Nanobody mutations against a Burkholderiaceae copper-binding protein

The target, a plastocyanin/azurin family copper-binding protein from Burkholderiaceae: MQGHMQTQTQSPNAAVIRNFMFMPMAMTVKAGSTVTWKNLDGEPHTVVNDAGMFRSAALDQNDTYQFRFDKPGIYKIFCGIHPNMKQTITVQ

The starting binder, a nanobody (VHH): QVQLQESGGGLVQPGGSLRLSCAASGTIISNKSNGWYRQAPGKERELVASILKSGRIIYAESVEGRFTISRDNVKNTLYLQMNSLKPEDTAMYYCRDFDHLSWGQGTQVTVSS

The predicted pose of the binder on its target:
């Protein structure tokens, strides 16, 4: 079924991109967790770590990207297409 | 390495037309989402046209109906056809493969009488 990730619940390791924003803009996950981003906008977006550790291909509407965070730390995320879109992920 | 080379800019009168080209190497643009940005003097870079890997096309409101993005998969080249040009279209124009973060040198478009 197409749509945003079942709005009745949101996993602590799930993020969406909508209205040119990462949602949530800040999240905390345990080390070893995999985070999934899903683009709900009709515009394309990317998920890019500003330190260069990972970079998604362009995500069309409803495409997803996943990354496993093995090391604790603070990870800054932005969209490479729209660089003012930002997110912070704290891994602990 | 992905390299994108813009060309086709120039000086044109209001109401005129230009066709910009973006020759790509190190990537196959038909498998990717691509776009054109522009940066006017003293302004931030803005995305004006996108063509997605699905073939879906998106324009900024300011250029819709006047600009047409396209690509030639044989030549591995992205195009921007710009019609009905206005002085406010004066800018440096850049193409990008959205999978990559680097910028080329751009091509200057100047709309002036």
């Amino acid at each position: 079924m197409q749509g945003h990730m079942q709005t009745q619940t949101q996993s602590p390791n799930a993020a969406v991109i909508r209205n040119f924003m990462f949602m949530p803009m800040a999240m905390t996950v345990k080390a070893g967790s995999t985070v999934t981003w899903k683009n709900l906008d009709g515009e394309p977006h990317t998920v890019v770590n500003d330190a260069g550790m990972f970079r998604s291909a362009a995500l069309d509407q409803n495409d997803t990207y996943q990354f496993r965070f093995d090391k604790p730390g603070i990870y800054k995320i932005f969209c490479g297409i729209h660089p003012n879109m930002k997110q912070t992920i704290t891994v602990q | 390495q992905v390299q994108l080379q813009e060309s086709g800019g120039g000086l044109v009168q209001p109401g005129g037309s230009l066709r910009l080209s973006c020759a790509a190497s190190g990537t196959i643009i038909s498998n990717k989402s691509n776009g054109w940005y522009r940066q006017a003097p003293g302004k931030e870079r803005e995305l004006v046209a996108s063509i997605l890997k699905s073939g879906r096309i998106i324009y900024a409101e300011s250029v819709e109906g006047r600009f047409t993005i396209s690509r030639d998969n044989v030549k591995n080249t992205l195009y921007l056809q710009m019609n009905s040009l206005k002085p406010e279209d004066t800018a440096m124009y850049y193409c990008r493969d959205f999978d990559h973060l680097s910028w080329g040198q751009g091509t200057q478009v100047t709309v002036s009488s």

The site is mostly loops. The target offers nonpolar side chains at Pro44, Val48 and Ile81, acidic ones at Glu43, Asp60 and Asp63, and accessible backbone at Gly42, Arg55, Ala58 and Gly80. Every structure and binding outcome here is computed, not measured. Numbering runs sequentially along each chain, without an antibody scheme. Mutations are always in the binder, and "the parent" means the best design so far.

1. In p.Leu52Gly/p.Ile58Asn, both mutations fall in CDR2, where Leu52 rests against target Pro44 and Asp60, and Ile58 against Glu43. Computationally, the mutant binds more favorably than the starting design and becomes the parent. Gly52 only grazes Asp60, while Asn58 keeps the Glu43 contact. Binder Lys53 gains a backbone hydrogen bond to target Asp60, binder Arg56 moves its hydrogen bond from target Gly42 to Gln61, and binder Leu101 leaves target Val48. Removing the leucine may let CDR2 settle against the acidic loop.

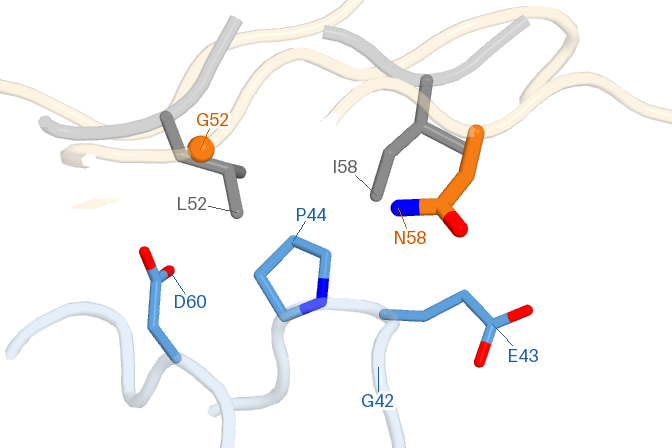
The p.Leu52Gly/p.Ile58Asn mutations beside target Gly42, Glu43, Pro44 and Asp60, with old side chains gray, new ones orange and target residues blue. In every panel, a dashed line is a polar contact in that particular model; only those that persist from model to model count as bonds in the text.

2. In p.Arg56Lys/p.His100Asn, the CDR2 arginine touches target Gly42 and hydrogen-bonds to Gln61, and the CDR3 histidine brushes target Arg55. The mutant underperforms the parent in the prediction and is dropped. Lys56 keeps Gly42 but loses Gln61, and Asn100 remains peripheral. The lost bond may be the cost, although binder Lys53 and Asn58 gain bonds to the target backbone.

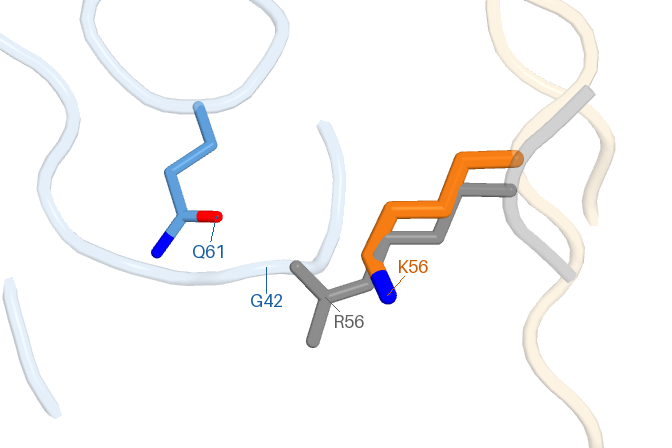
The p.Arg56Lys mutation with target Gly42 and Gln61.

3. The p.Arg56Lys/p.Phe98Pro mutant changes the same arginine and CDR3's Phe98, which lies against target Pro44 and Ile81. Relative to the parent, it is predicted to bind far worse. No reliable pose emerges. Proline plausibly fails to cover that nonpolar patch and also constrains the loop's backbone.

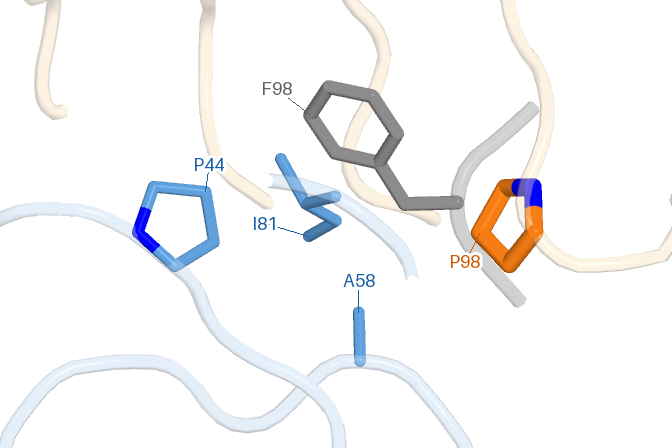
The p.Phe98Pro mutation, overlaid on the parent's pose, with target Pro44, Ala58 and Ile81.

4. With p.Ser50Asp/p.Arg96Ile, the residues replaced are a CDR2 serine skimming target Pro44 and a CDR3 arginine hydrogen-bonded to the backbone of target Gly80. The pair is expected to make a much looser binder, and the complex cannot be modelled with confidence. Isoleucine's side chain cannot make that bond, and aspartate may put a charge against nonpolar surface.

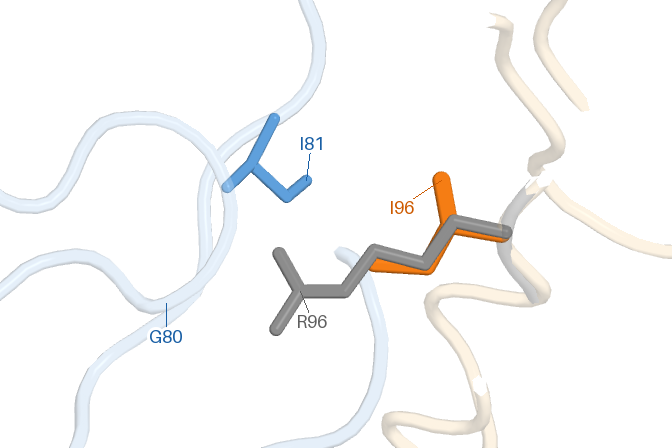
The p.Arg96Ile mutation, overlaid on the parent's pose, with target Gly80 and Ile81.

5. In p.Gly52Ser/p.Phe98Trp, the glycine lightly touches target Asp60 and the phenylalanine covers Pro44 and Ile81. This mutant suffers a large loss of predicted affinity. Its placement is uncertain, but both replacements are bigger, so crowding is a reasonable guess.

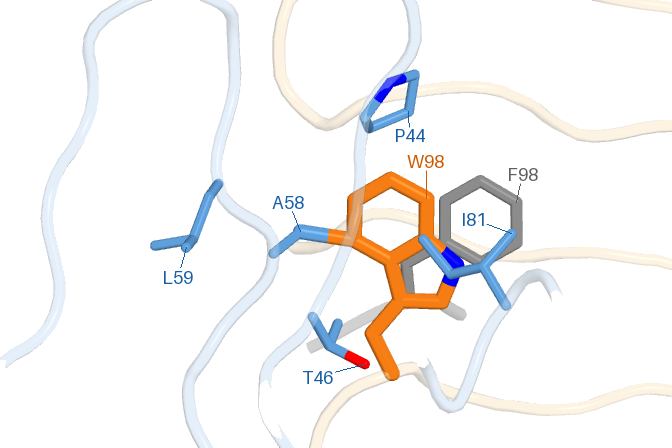
The p.Phe98Trp mutation among target Pro44, Thr46, Ala58, Leu59 and Ile81.

6. The p.Ser33Ala/p.Arg56Lys mutant alters CDR1's Ser33, which touches target Pro44 and hydrogen-bonds to Asp60, and the arginine contacting target Gly42 and Gln61. All told, it is predicted to bind more strongly, and it becomes the parent. Ala33 keeps Pro44 and Lys56 keeps Gly42, neither retaining its hydrogen bond. However, binder Lys53 now bonds to the backbone of target Ala58, and binder Ser54 makes a backbone bond to target Asp60. Since p.Arg56Lys also appears in mutant 2, alanine is the likelier source of the gain, perhaps as a better neighbor for the proline ring.

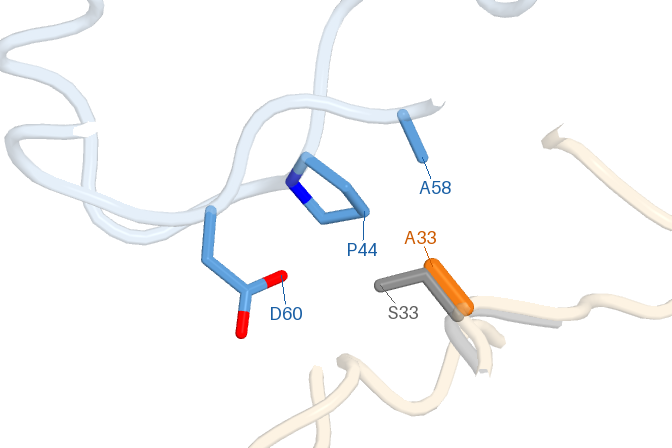
The p.Ser33Ala mutation with target Pro44, Ala58 and Asp60.

7. In p.Ser54Arg/p.His100Asn, the CDR2 serine has that backbone bond to target Asp60, and the histidine just reaches target Arg55. The mutant outperforms the parent computationally, and both mutations carry forward. Arg54 keeps the backbone bond, lies against target Asp60, forms salt bridges with Asp60 and Asp63, and hydrogen-bonds to the Gln61 backbone. Asn100 stays marginal, so the long, positive side chain meeting an acidic patch probably explains the gain.

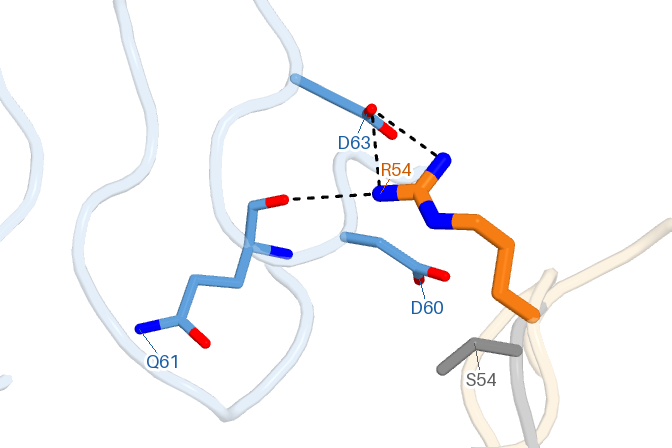
The p.Ser54Arg mutation with target Asp60, Gln61 and Asp63.

8. The p.Ile29Val/p.Ser30Arg mutant changes CDR1 residues with no consistent target contact. Relative to the parent, it is predicted to bind about the same, and it is not kept. Neither new residue engages the target, which likely explains the indifference.

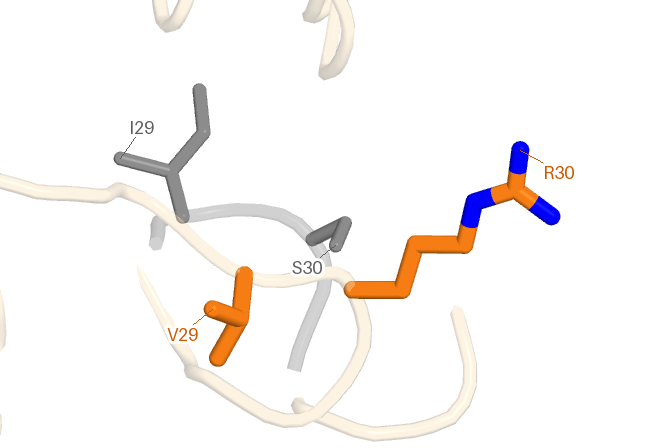
The p.Ile29Val/p.Ser30Arg mutations, with no target residue near enough to draw.

9. In p.Asn34Phe/p.Ile57Pro, the old residues, in CDR1 and CDR2 respectively, make no lasting contact with the target. The pair is expected to leave binding neither tighter nor looser, so the parent stays. The replacements also stay off the target. Binder Lys56 and Leu101 lose their contacts with target Gly42 and Val48, suggesting that those contribute little.

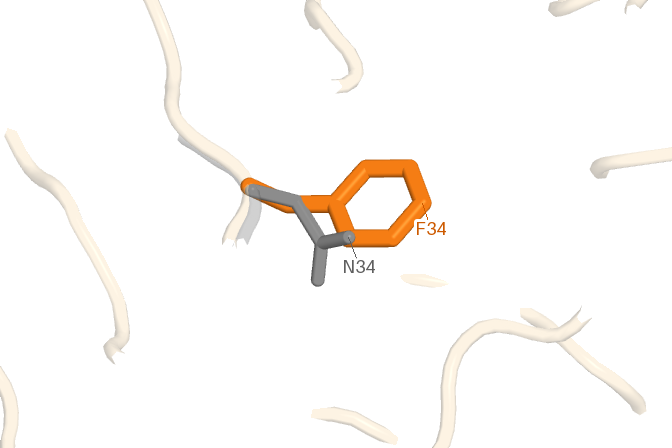
The p.Asn34Phe mutation, with no target residue near enough to draw.

10. With p.Arg54Ile/p.Phe98Arg, the residues replaced are the arginine bridging target Asp60 and Asp63 and the ring on target Pro44 and Ile81. The mutant loses much of its predicted affinity and has no dependable pose. It probably mismatches both patches, offering hydrocarbon to the acidic one and charge to the nonpolar one.

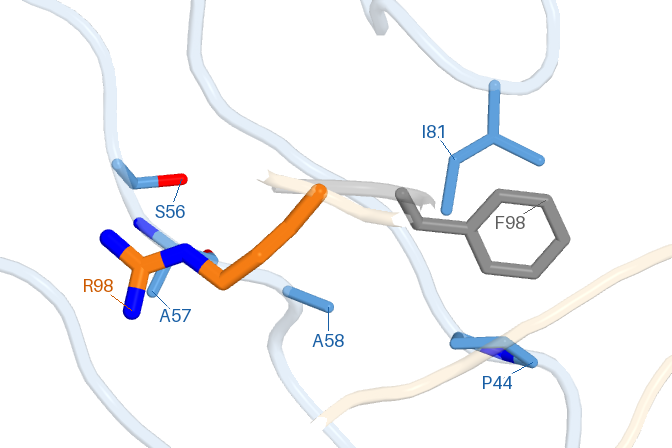
The p.Phe98Arg mutation, overlaid on the parent's pose, with target Pro44, Ala57, Ala58 and Ile81.

11. In p.Asn58Tyr/p.Arg96Tyr, the asparagine touches target Glu43 and the arginine bonds to the backbone of target Gly80. All told, the modelled mutant binds far more weakly. It docks differently, with Tyr58 on target Pro83 and Tyr96 grazing target Arg55. The original arrangement may not accommodate one or both rings.

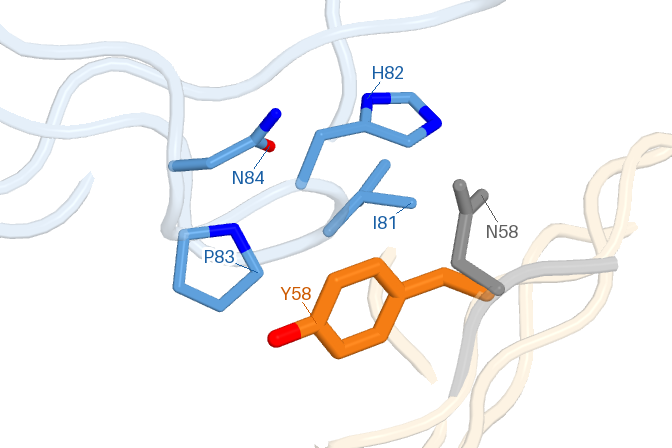
The p.Asn58Tyr mutation with target Ile81, His82, Pro83 and Asn84, the parent overlaid on the mutant's pose.

12. The p.Ala33Asp/p.Lys53Arg mutant replaces the alanine on target Pro44 and CDR2's Lys53, which hydrogen-bonds to target Ala58 and Asp60 and forms a salt bridge with Asp63. Computationally, it binds far less favorably than the parent, with no trustworthy pose. Arginine preserves the charge, so Asp33, an acid near target Pro44 and Asp60, is the stronger suspect.

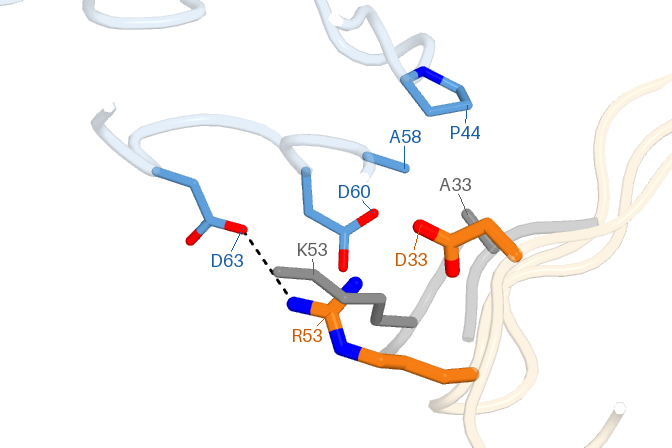
The p.Ala33Asp/p.Lys53Arg mutations with target Pro44, Ala58, Asp60 and Asp63.

13. In p.Gly52Ser/p.Phe98Leu, the glycine borders target Asp60 and the phenylalanine spans Pro44 and Ile81. The mutant greatly underperforms the parent in the prediction. Ser52 gains a hydrogen bond to Asp60, but Leu98 reaches only Ile81. Binder Ala33 also loses target Pro44, and binder Lys53 and Arg54 lose bonds to target Asp60 and Gln61, respectively. New CDR3 contacts with target Arg55 and Gly80 apparently cannot make up for uncovering the proline and loosening CDR2.

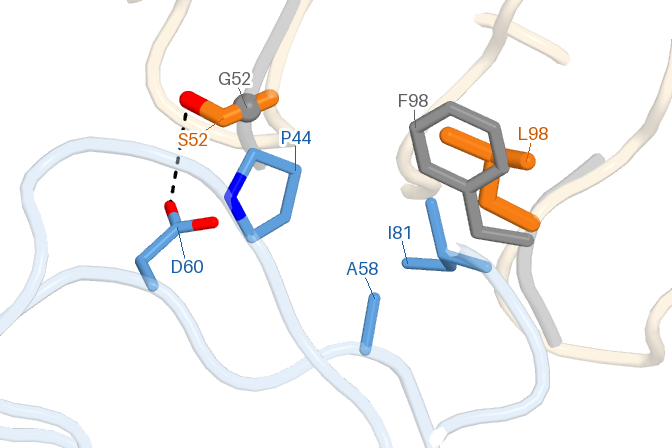
The p.Gly52Ser/p.Phe98Leu mutations with target Pro44, Ala58, Asp60 and Ile81.

14. The p.Lys56Glu/p.Asn58Asp mutant changes the CDR2 residues resting on target Gly42 and Glu43. Relative to the parent, it is predicted to bind far worse. No convincing complex is available to inspect, but repulsion between the new carboxylates and target Glu43 or Asp60 is plausible.

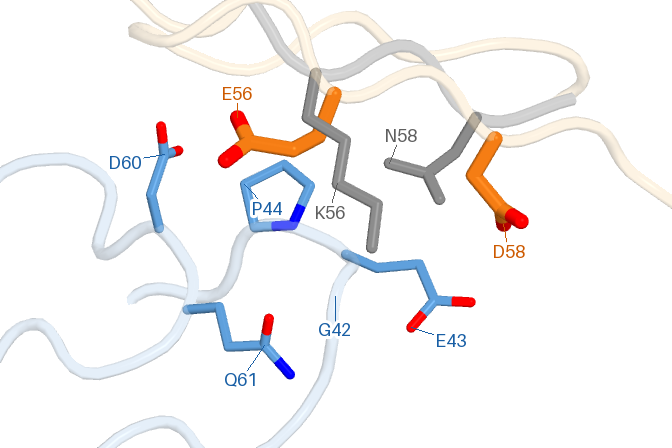
The p.Lys56Glu/p.Asn58Asp mutations with target Gly42, Glu43, Pro44, Asp60 and Gln61.

15. In p.Arg54Asp/p.Asn58Arg, the old arginine pairs with target Asp60 and Asp63, and the asparagine touches Glu43. These mutations are expected to make a much looser binder. Asp54 keeps the backbone bond but loses the salt bridges and puts negative charge beside target Asp60, while binder Lys56 leaves target Gly42. Arg58 touches Gly42 and forms a salt bridge with target Glu43, seemingly too little to compensate.

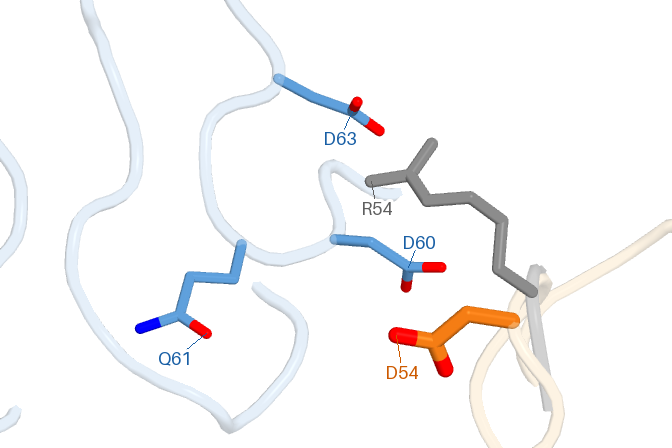
The p.Arg54Asp mutation with target Asp60, Gln61 and Asp63.

16. The p.Arg54Tyr/p.Asn58His mutant replaces the same residues, facing the target's aspartates and Glu43. It loses a great deal of predicted affinity. His58 still touches Glu43, whereas Tyr54 merely leans on target Asp60. This suggests that losing arginine's polar bonds is costly even without added repulsion.

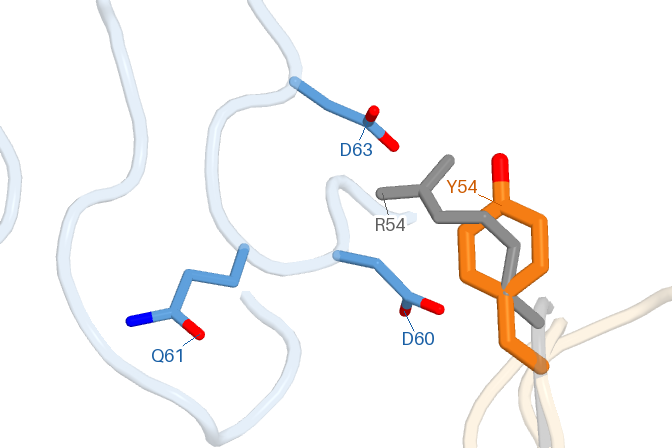
The p.Arg54Tyr mutation with target Asp60, Gln61 and Asp63.

17. In p.Gly52Ile/p.Asp99Glu, the glycine skims target Asp60, while CDR3's Asp99 touches target Ala57 and makes backbone-mediated hydrogen bonds with Arg55 and Ala58. All told, the mutant is predicted to bind far more weakly, and its pose is unresolved. Isoleucine may crowd CDR2, and the longer glutamate may overshoot the Ala58 backbone.

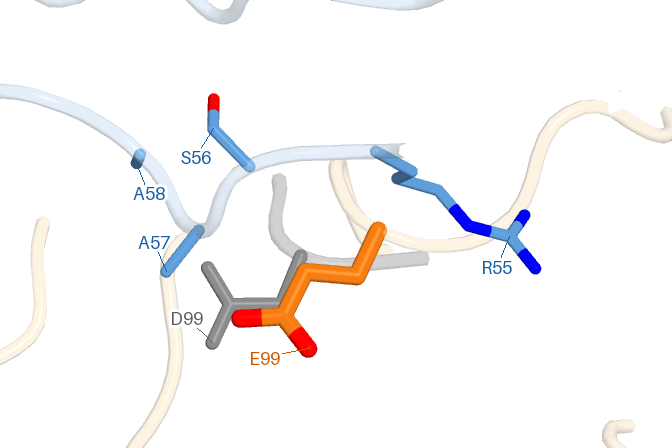
The p.Asp99Glu mutation with target Arg55, Ser56, Ala57 and Ala58.

18. The p.Arg96Lys/p.Asp99His mutant changes the CDR3 side chains that bond to the target backbone at Gly80 and Ala58. Computationally, it binds far less favorably than the parent and cannot be placed reliably. Such bonds depend on reach and direction, so either replacement could disrupt them, even though lysine keeps the charge.

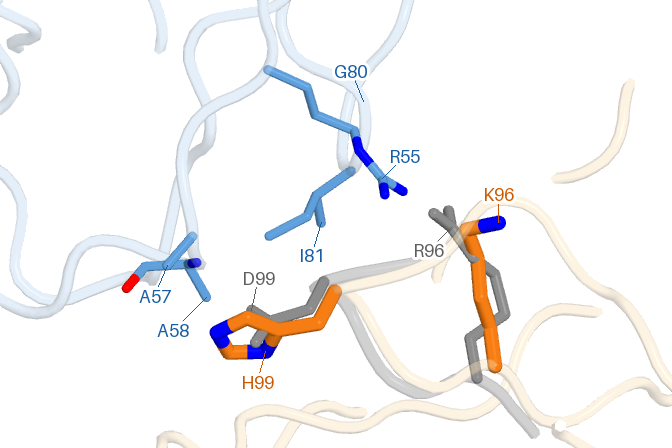
The p.Arg96Lys/p.Asp99His mutations with target Arg55, Ala57, Ala58, Gly80 and Ile81.

The best design overall is mutant 7, which carries p.Ser33Ala/p.Leu52Gly/p.Ser54Arg/p.Arg56Lys/p.Ile58Asn/p.His100Asn. It is predicted to bind far better than the starting nanobody, with a confidently modelled interface.

Its sequence: QVQLQESGGGLVQPGGSLRLSCAASGTIISNKANGWYRQAPGKERELVASIGKRGKINYAESVEGRFTISRDNVKNTLYLQMNSLKPEDTAMYYCRDFDNLSWGQGTQVTVSS

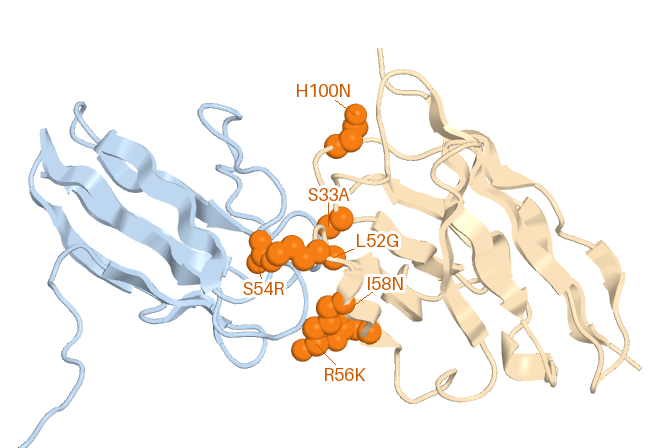
The whole final complex, with the target pale blue, the binder pale orange and side chains that differ from the start as orange spheres.

Against this target, the predictions favor a positive CDR2, with Lys53 and Arg54 meeting target Asp60 and Asp63, and small residues nearby at binder Gly52 and Ala33. They favor Phe98 across target Pro44 and Ile81, flanked by binder Arg96 and Asp99 bonding to the target backbone. Framework Tyr37, bonded to the backbone of target Ile81, and binder Leu101, against target Val48 and Arg55, also belong to the interface but are untested. Binder Lys56 and Asn58 rest on target Gly42 and Glu43, while binder positions 29, 30, 34 and 57 tolerate the changes tried.

The predictions disfavor acids at binder positions 33, 50, 54, 56 and 58, added bulk at 52, and even conservative replacements at 96, 98 and 99. Because the mutations come in pairs, each of these preferences is an inference. Together they point to positive charge on the target's aspartates, a phenyl ring on its nonpolar patch, and polar side chains of suitable length along its exposed backbone.